# Reshaping a minibinder's interface with a Nocardia SseB family protein

The target is an SseB family protein from Nocardia, possibly a single domain of it.

Target sequence: MGDEDGVARFRSEVAAFYAGFGQSELLVSAFRDAVLFVPLTGDDRIFTSEVGGVHWICAFTSVEELAAYWQRRGAVTPPREYRYHTLRGDRLAEYAAGRAKPTGVMVDAVGTTPMAFPPAIQEDQKGTATVGVV

Starting binder: NKKKKWKKIIEKIENGELDPKEFRKVFKDILKHFKKDLSEDELRFLRYFFEFAMVIKEAEDEDEDEDDEDIRNEILRALARQIAAFIKNVFGKQ

Structure prediction before any mutation:
Amino acid sequence: MGDEDGVARFRSEVAAFYAGFGQSELLVSAFRDAVLFVPLTGDDRIFTSEVGGVHWICAFTSVEELAAYWQRRGAVTPPREYRYHTLRGDRLAEYAAGRAKPTGVMVDAVGTTPMAFPPAIQEDQKGTATVGVV
Amino acid sequence: NKKKKWKKIIEKIENGELDPKEFRKVFKDILKHFKKDLSEDELRFLRYFFEFAMVIKEAEDEDEDEDDEDIRNEILRALARQIAAFIKNVFGKQ
């Protein structure tokens, strides 16, 4: 029972955010603790998309959200056949921060409550802020 | 009244109907009226969302890759919805 729903707190914080009473610190903490589905390329690397000079890792709270994303992109692969890895948000944030290019994380991009974590802004960034993937 | 004005602005943001100049004006208006009510972290969070929304919006003319078109639009939608929710929260605090 304990960790089987590794995204429950994250979903709750996202819902609170969209309802107008979320707290950014709790949202970022919940993201870092969430276990997310992360799609892989055919070479088993983390899939990214470049948009506006920023690279985006698309992560998902469920296989259904991942499947909806790939279907939007024209894929016809059955949901359980999608290549993915499960990663905690803190590992994903660490991976994004280590990339040479600005990299953000987008969770549930085609869902009803998507949540973007843009890369840290370099200018005057202390690295302890609760904003973005730091 | 002010609540109706901001509701219309929120709808425009959610529908992607604001250009970068309008986004900048909305950000400045929020700062003008609510800066004292926002923590430093909230201001950085808000600025972060606005900056990336503007960058992505302006980039849509530069690079037209069909593989990324829907992703760009969904990221922009997500940032817009997050900004709209944040404005709604700020008005709810008043």

All structures and binding outcomes here are a model's predictions, not measurements.

## Helix 4 and its neighbor, helix 3

The binder substitutions R44Q/A78V/A85R are disfavored by the calculation. Beforehand, R44 has no stable partner, A78 rests on target M106 and P114, and A85 on target F17 and Y18. Larger side chains may crowd these helix 4 sites, but the altered binder cannot be placed reliably enough to tell.

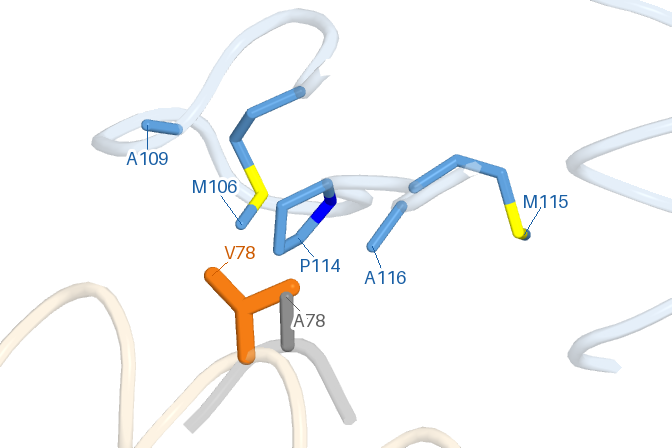
A78V near target M106, P114 and A116, with the old side chain gray, the new one orange and target residues blue. These views use one predicted model apiece and draw its polar contacts as dashes; the description keeps to bonds found in a majority of the models.

Y48L/V55W/F86L/N89Q is a predicted gain and becomes the current lead. On helix 3, L48 keeps target A120 and I121 but releases P118 and P119. Where valine only grazed target G52, W55 hydrogen-bonds to its backbone and lies against V54. On helix 4, L86 newly reaches target F17, and Q89 shifts a backbone hydrogen bond from target G20 to G22. Added nonpolar contact plausibly helps, though no substitution can be credited alone.

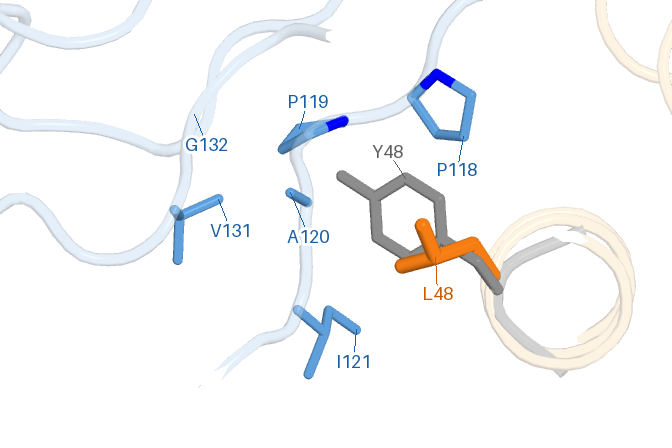
Y48L beside target P118, P119, A120 and I121.

D70E/I75F/A85E is predicted to impair binding severely. E70 only brushes target R72, while F75 keeps isoleucine's partners, target V51, W56 and M106, and adds A109. E85 puts a carboxylate where alanine met target F17 and Y18. Burying that charge against aromatic rings, or accommodating the bulkier F75, could be costly.

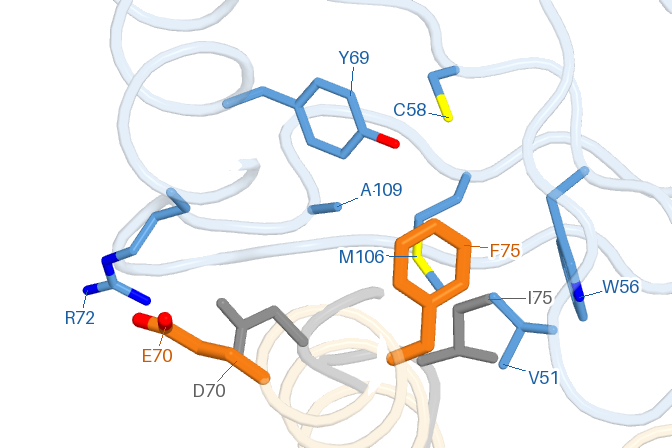
I75F and D70E with target V51, W56, R72 and M106.

With R44E/F52Y/I75M/R81Q, the binder is far less likely to bind, by the model. E44 skims target V131, and Y52 adds a hydrogen bond to the backbone of target P119. However, M75 loses target V51, and Q81 gives up arginine's contact with target Y18 and its hydrogen bond to the T112 backbone. These helix 4 losses may outweigh the new bond.

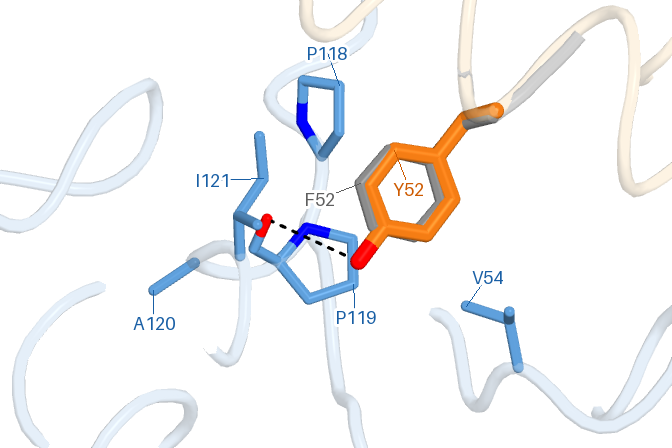
F52Y beside target V54, P118 and P119.

## The target's F17–Y18 patch and V51 strand

A85V alone is a predicted loss. Valine meets target F17 and Y18 as alanine did, but binder Q82 loses target Y18, and binder W55 loses its bond to target G52. The site seems to fit a methyl group, with a branched side chain nudging the binder out of position.

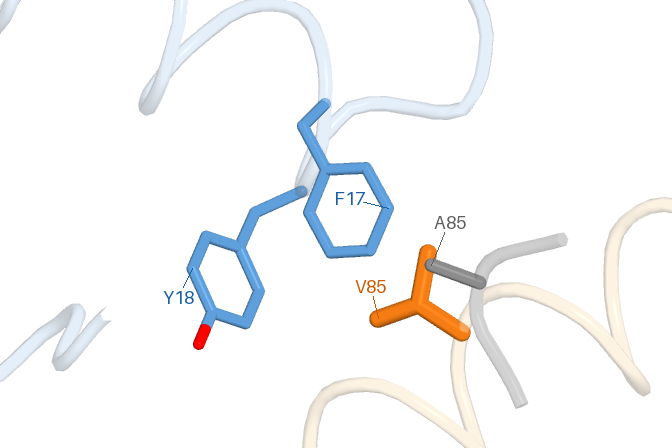
A85V against target F17 and Y18.

The calculation strongly disfavors Q82V. Valine retains target F17 and M115 but loses Y18 and the hydrogen bond to the A116 backbone. Glutamine probably suits this spot because it is long enough to pack while its amide satisfies a polar backbone group.

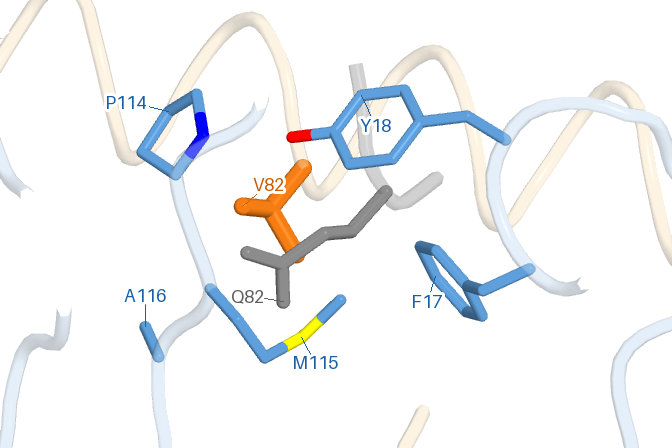
Q82V among target F17, Y18, M115 and A116.

D41K/A59S/I75F is predicted to impair binding. K41 turns a like-charge pairing with target E25 into a salt bridge, and S59 settles closer to target G52. F75 again adds target A109, while binder L79 loses target A116. Both designs containing F75 fare poorly, suggesting that the ring is too large, although neither isolates it.

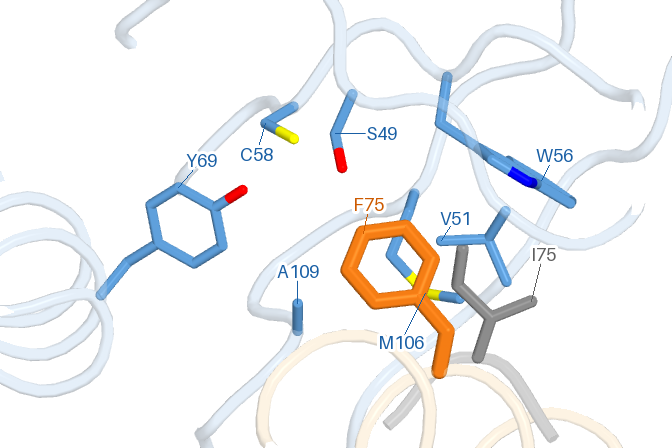
I75F among target V51, W56, M106 and A109.

R72M on the binder brings a large predicted loss. Both side chains lie against target V51, so the local contact does not explain it. Elsewhere, binder W55, I71 and L79 lose interactions with target G52, C58 and A116, respectively, which hints at a wider shift in the pose.

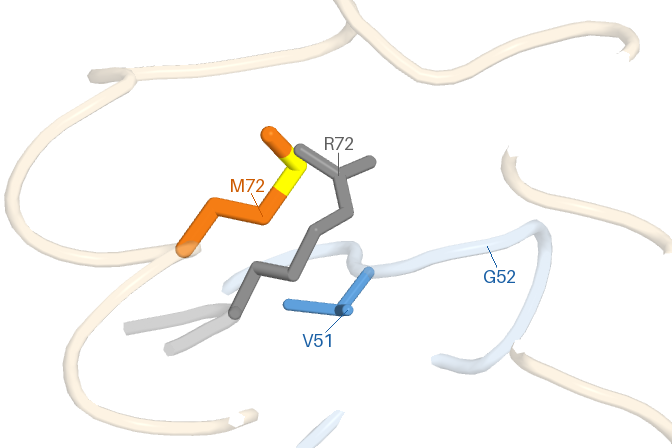
Binder R72M next to target V51 and G52.

## From the target's G20 loop to P118

Q89K is favored by the calculation and joins the current lead. Like glutamine, lysine touches target G20 and hydrogen-bonds to the G22 backbone. Its positive charge may suit the loop's backbone oxygens, but the unchanged contacts leave the reason open.

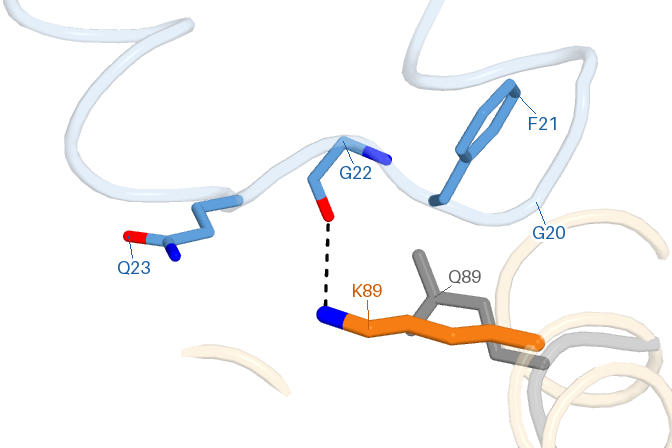
Q89K beside the target stretch from G20 to Q23.

L48K/L79V/L86M makes binding much less likely, by the model. K48 keeps target A120 and adds G132, and M86 stays on target F17. Leucine at binder position 79 sat against target A116 and P118, whereas the shorter valine hardly reaches the surface. A gap there is a plausible cause, as is the new charge beside nonpolar residues.

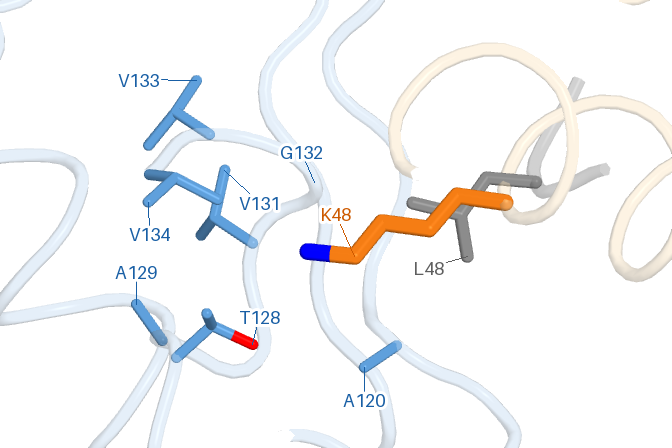
L48K near target A120, G132 and V133.

E51F leaves predicted binding essentially unchanged and is not adopted here. Neither side chain makes lasting contact with the target, which may be why such a large change in chemistry matters so little.

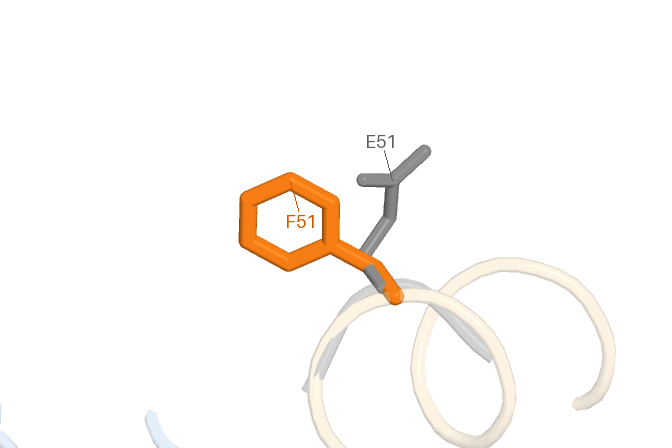
E51F, with no target residue near enough to draw.

The calculation is indifferent to F45I/F49D/F52V/I71V, so the current lead stays. I45 keeps target V133 but loses S24 and V28, and D49 retreats from target P118. V52 trades target V54 and P119 for W56, while V71 moves from target Y69 to S49 and V51. New contacts, including a salt bridge from binder E74 to target R73, may offset the lost aromatic packing.

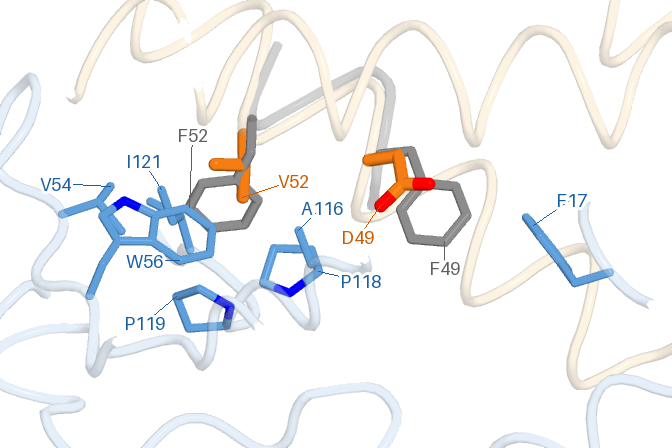
F52V and F49D near target V54, W56, A116 and P118.

## Around target R72 and the interface rim

D70E alone is neutral in the prediction and is set aside. Aspartate only grazes target R72, and glutamate is similarly distant from target R72 and R73. This suggests that the earlier predicted loss with D70E/I75F/A85E came from the other substitutions.

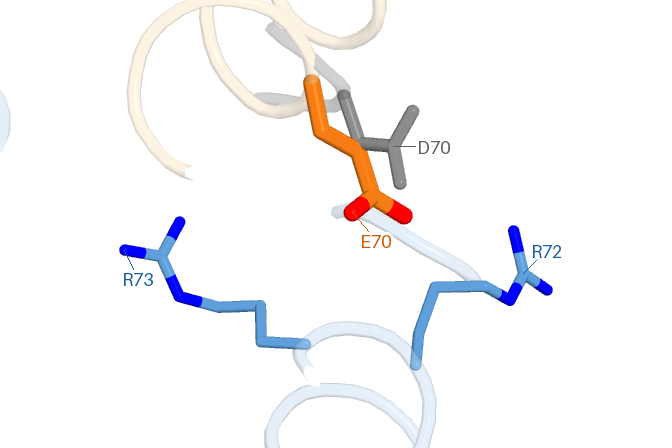
D70E near target R72 and R73.

E51F/F52Y/E74L is predicted to improve binding, and this design becomes the current lead. F51 still has no stable partner, and Y52 keeps target V54, P118 and P119 while losing I121. L74 replaces a salt bridge to target R72 with packing against that residue, A109 and V110. An exposed salt bridge often contributes little, so covering this nonpolar patch may be worth more. E51F was neutral alone, which points toward the other two substitutions without separating them.

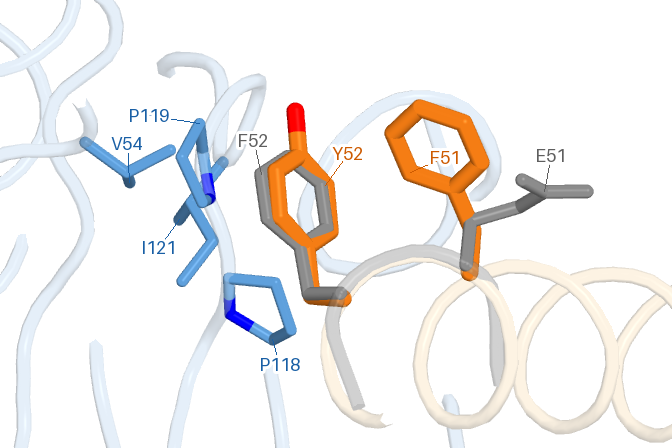
F52Y and E51F, with target V54, P118, P119 and I121.

E66K yields neither a predicted gain nor a loss and is not kept. The glutamate in this binder loop has no consistent partner, and lysine only skims target E50, probably too loosely for the opposite charges to matter.

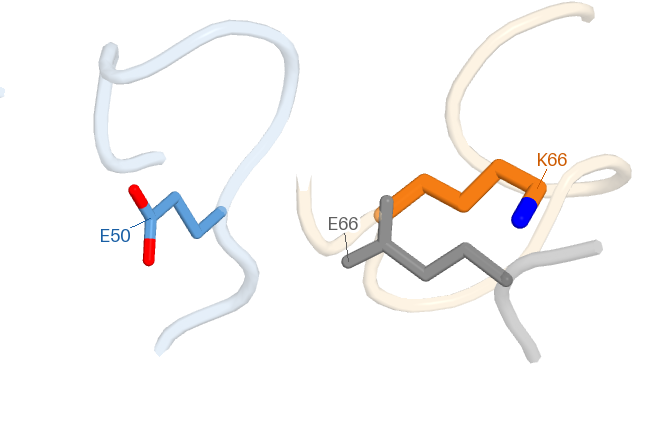
E66K near target E50, with the old binder overlaid on the new pose.

R47E/A59I/E66K is about as likely to bind as the current lead, by the model, and does not replace it. Binder positions 47 and 66 stay clear of the target. I59 reaches target V51 and G52, where alanine only brushed G52, and binder Y52 bonds to the backbone of target P119. Binder I56 meanwhile loses target V51, so the changes may cancel.

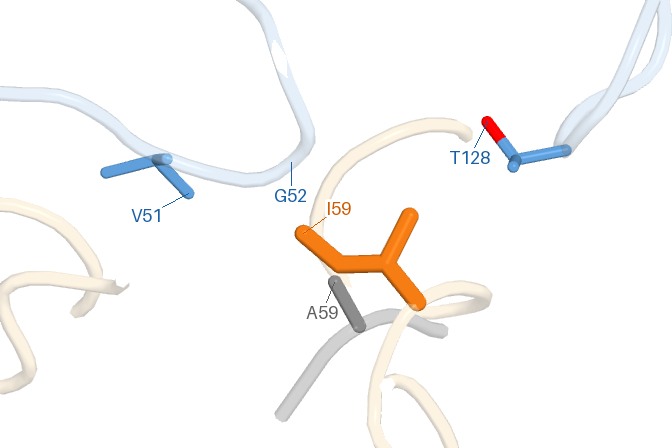
A59I near target V51, G52 and T128.

R44H/F45A/I56N/I75V is heavily disfavored by the calculation. H44 drops a faint contact with target V133, A45 loses target S24, V28 and V133, and N56 loses target V51. V75 still meets target W56 and M106. Stripping nonpolar contacts from helix 3 is a likely cause, though the individual effects are unresolved.

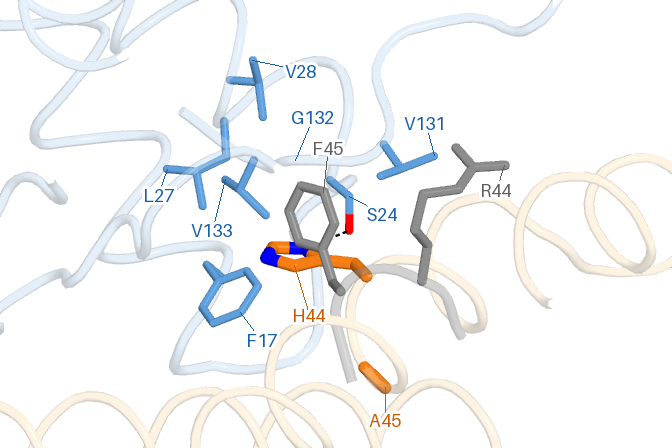
R44H and F45A near target S24, V28 and V133.

## The whole interface

The best design carries Y48L/E51F/F52Y/V55W/E74L/F86L/N89K. It is a large predicted gain over the start, with a confidently modelled interface.

Its sequence: NKKKKWKKIIEKIENGELDPKEFRKVFKDILKHFKKDLSEDELRFLRLFFFYAMWIKEAEDEDEDEDDEDIRNLILRALARQIAALIKKVFGKQ

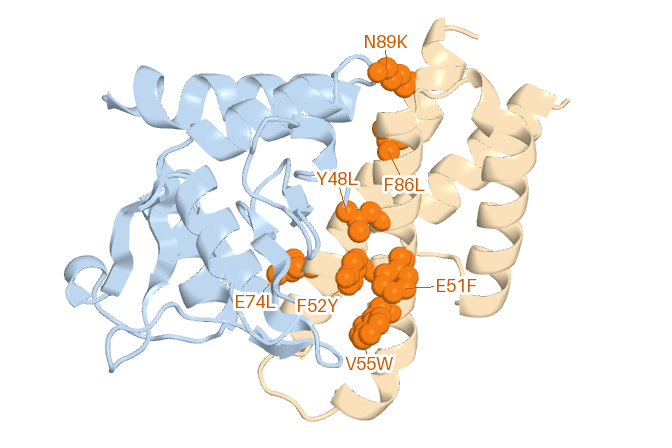
The final complex, with the target pale blue, the binder pale orange and side chains that differ from the start as orange spheres.

The predictions favor a largely nonpolar face on helices 3 and 4, secured by hydrogen bonds to the target's backbone. Binder W55, R81, Q82 and K89 supply those bonds to target G52, T112, A116 and G22, respectively, so these positions call for both reach and a hydrogen-bonding group.

On helix 4, the favored designs keep I75 on target W56 and M106, and place leucines at 74, 79 and 86 against target V110, A116 and F17, respectively. They also retain small alanines at 78 and 85, and binder R72 on target V51. On helix 3, they keep nonpolar surface at 45, 48, 52 and 56, although rings at 45, 49 and 52 appear replaceable in combination.

Single substitutions argue most directly against valine at binder position 82 or 85 and methionine at 72. Combined substitutions suggest also avoiding a ring at 75, charge at 85, a shorter side chain at 79, and the loss of nonpolar contact at 45 and 56. At the loosely engaged positions 51, 66 and 70, the substitutions tried alone make little predicted difference.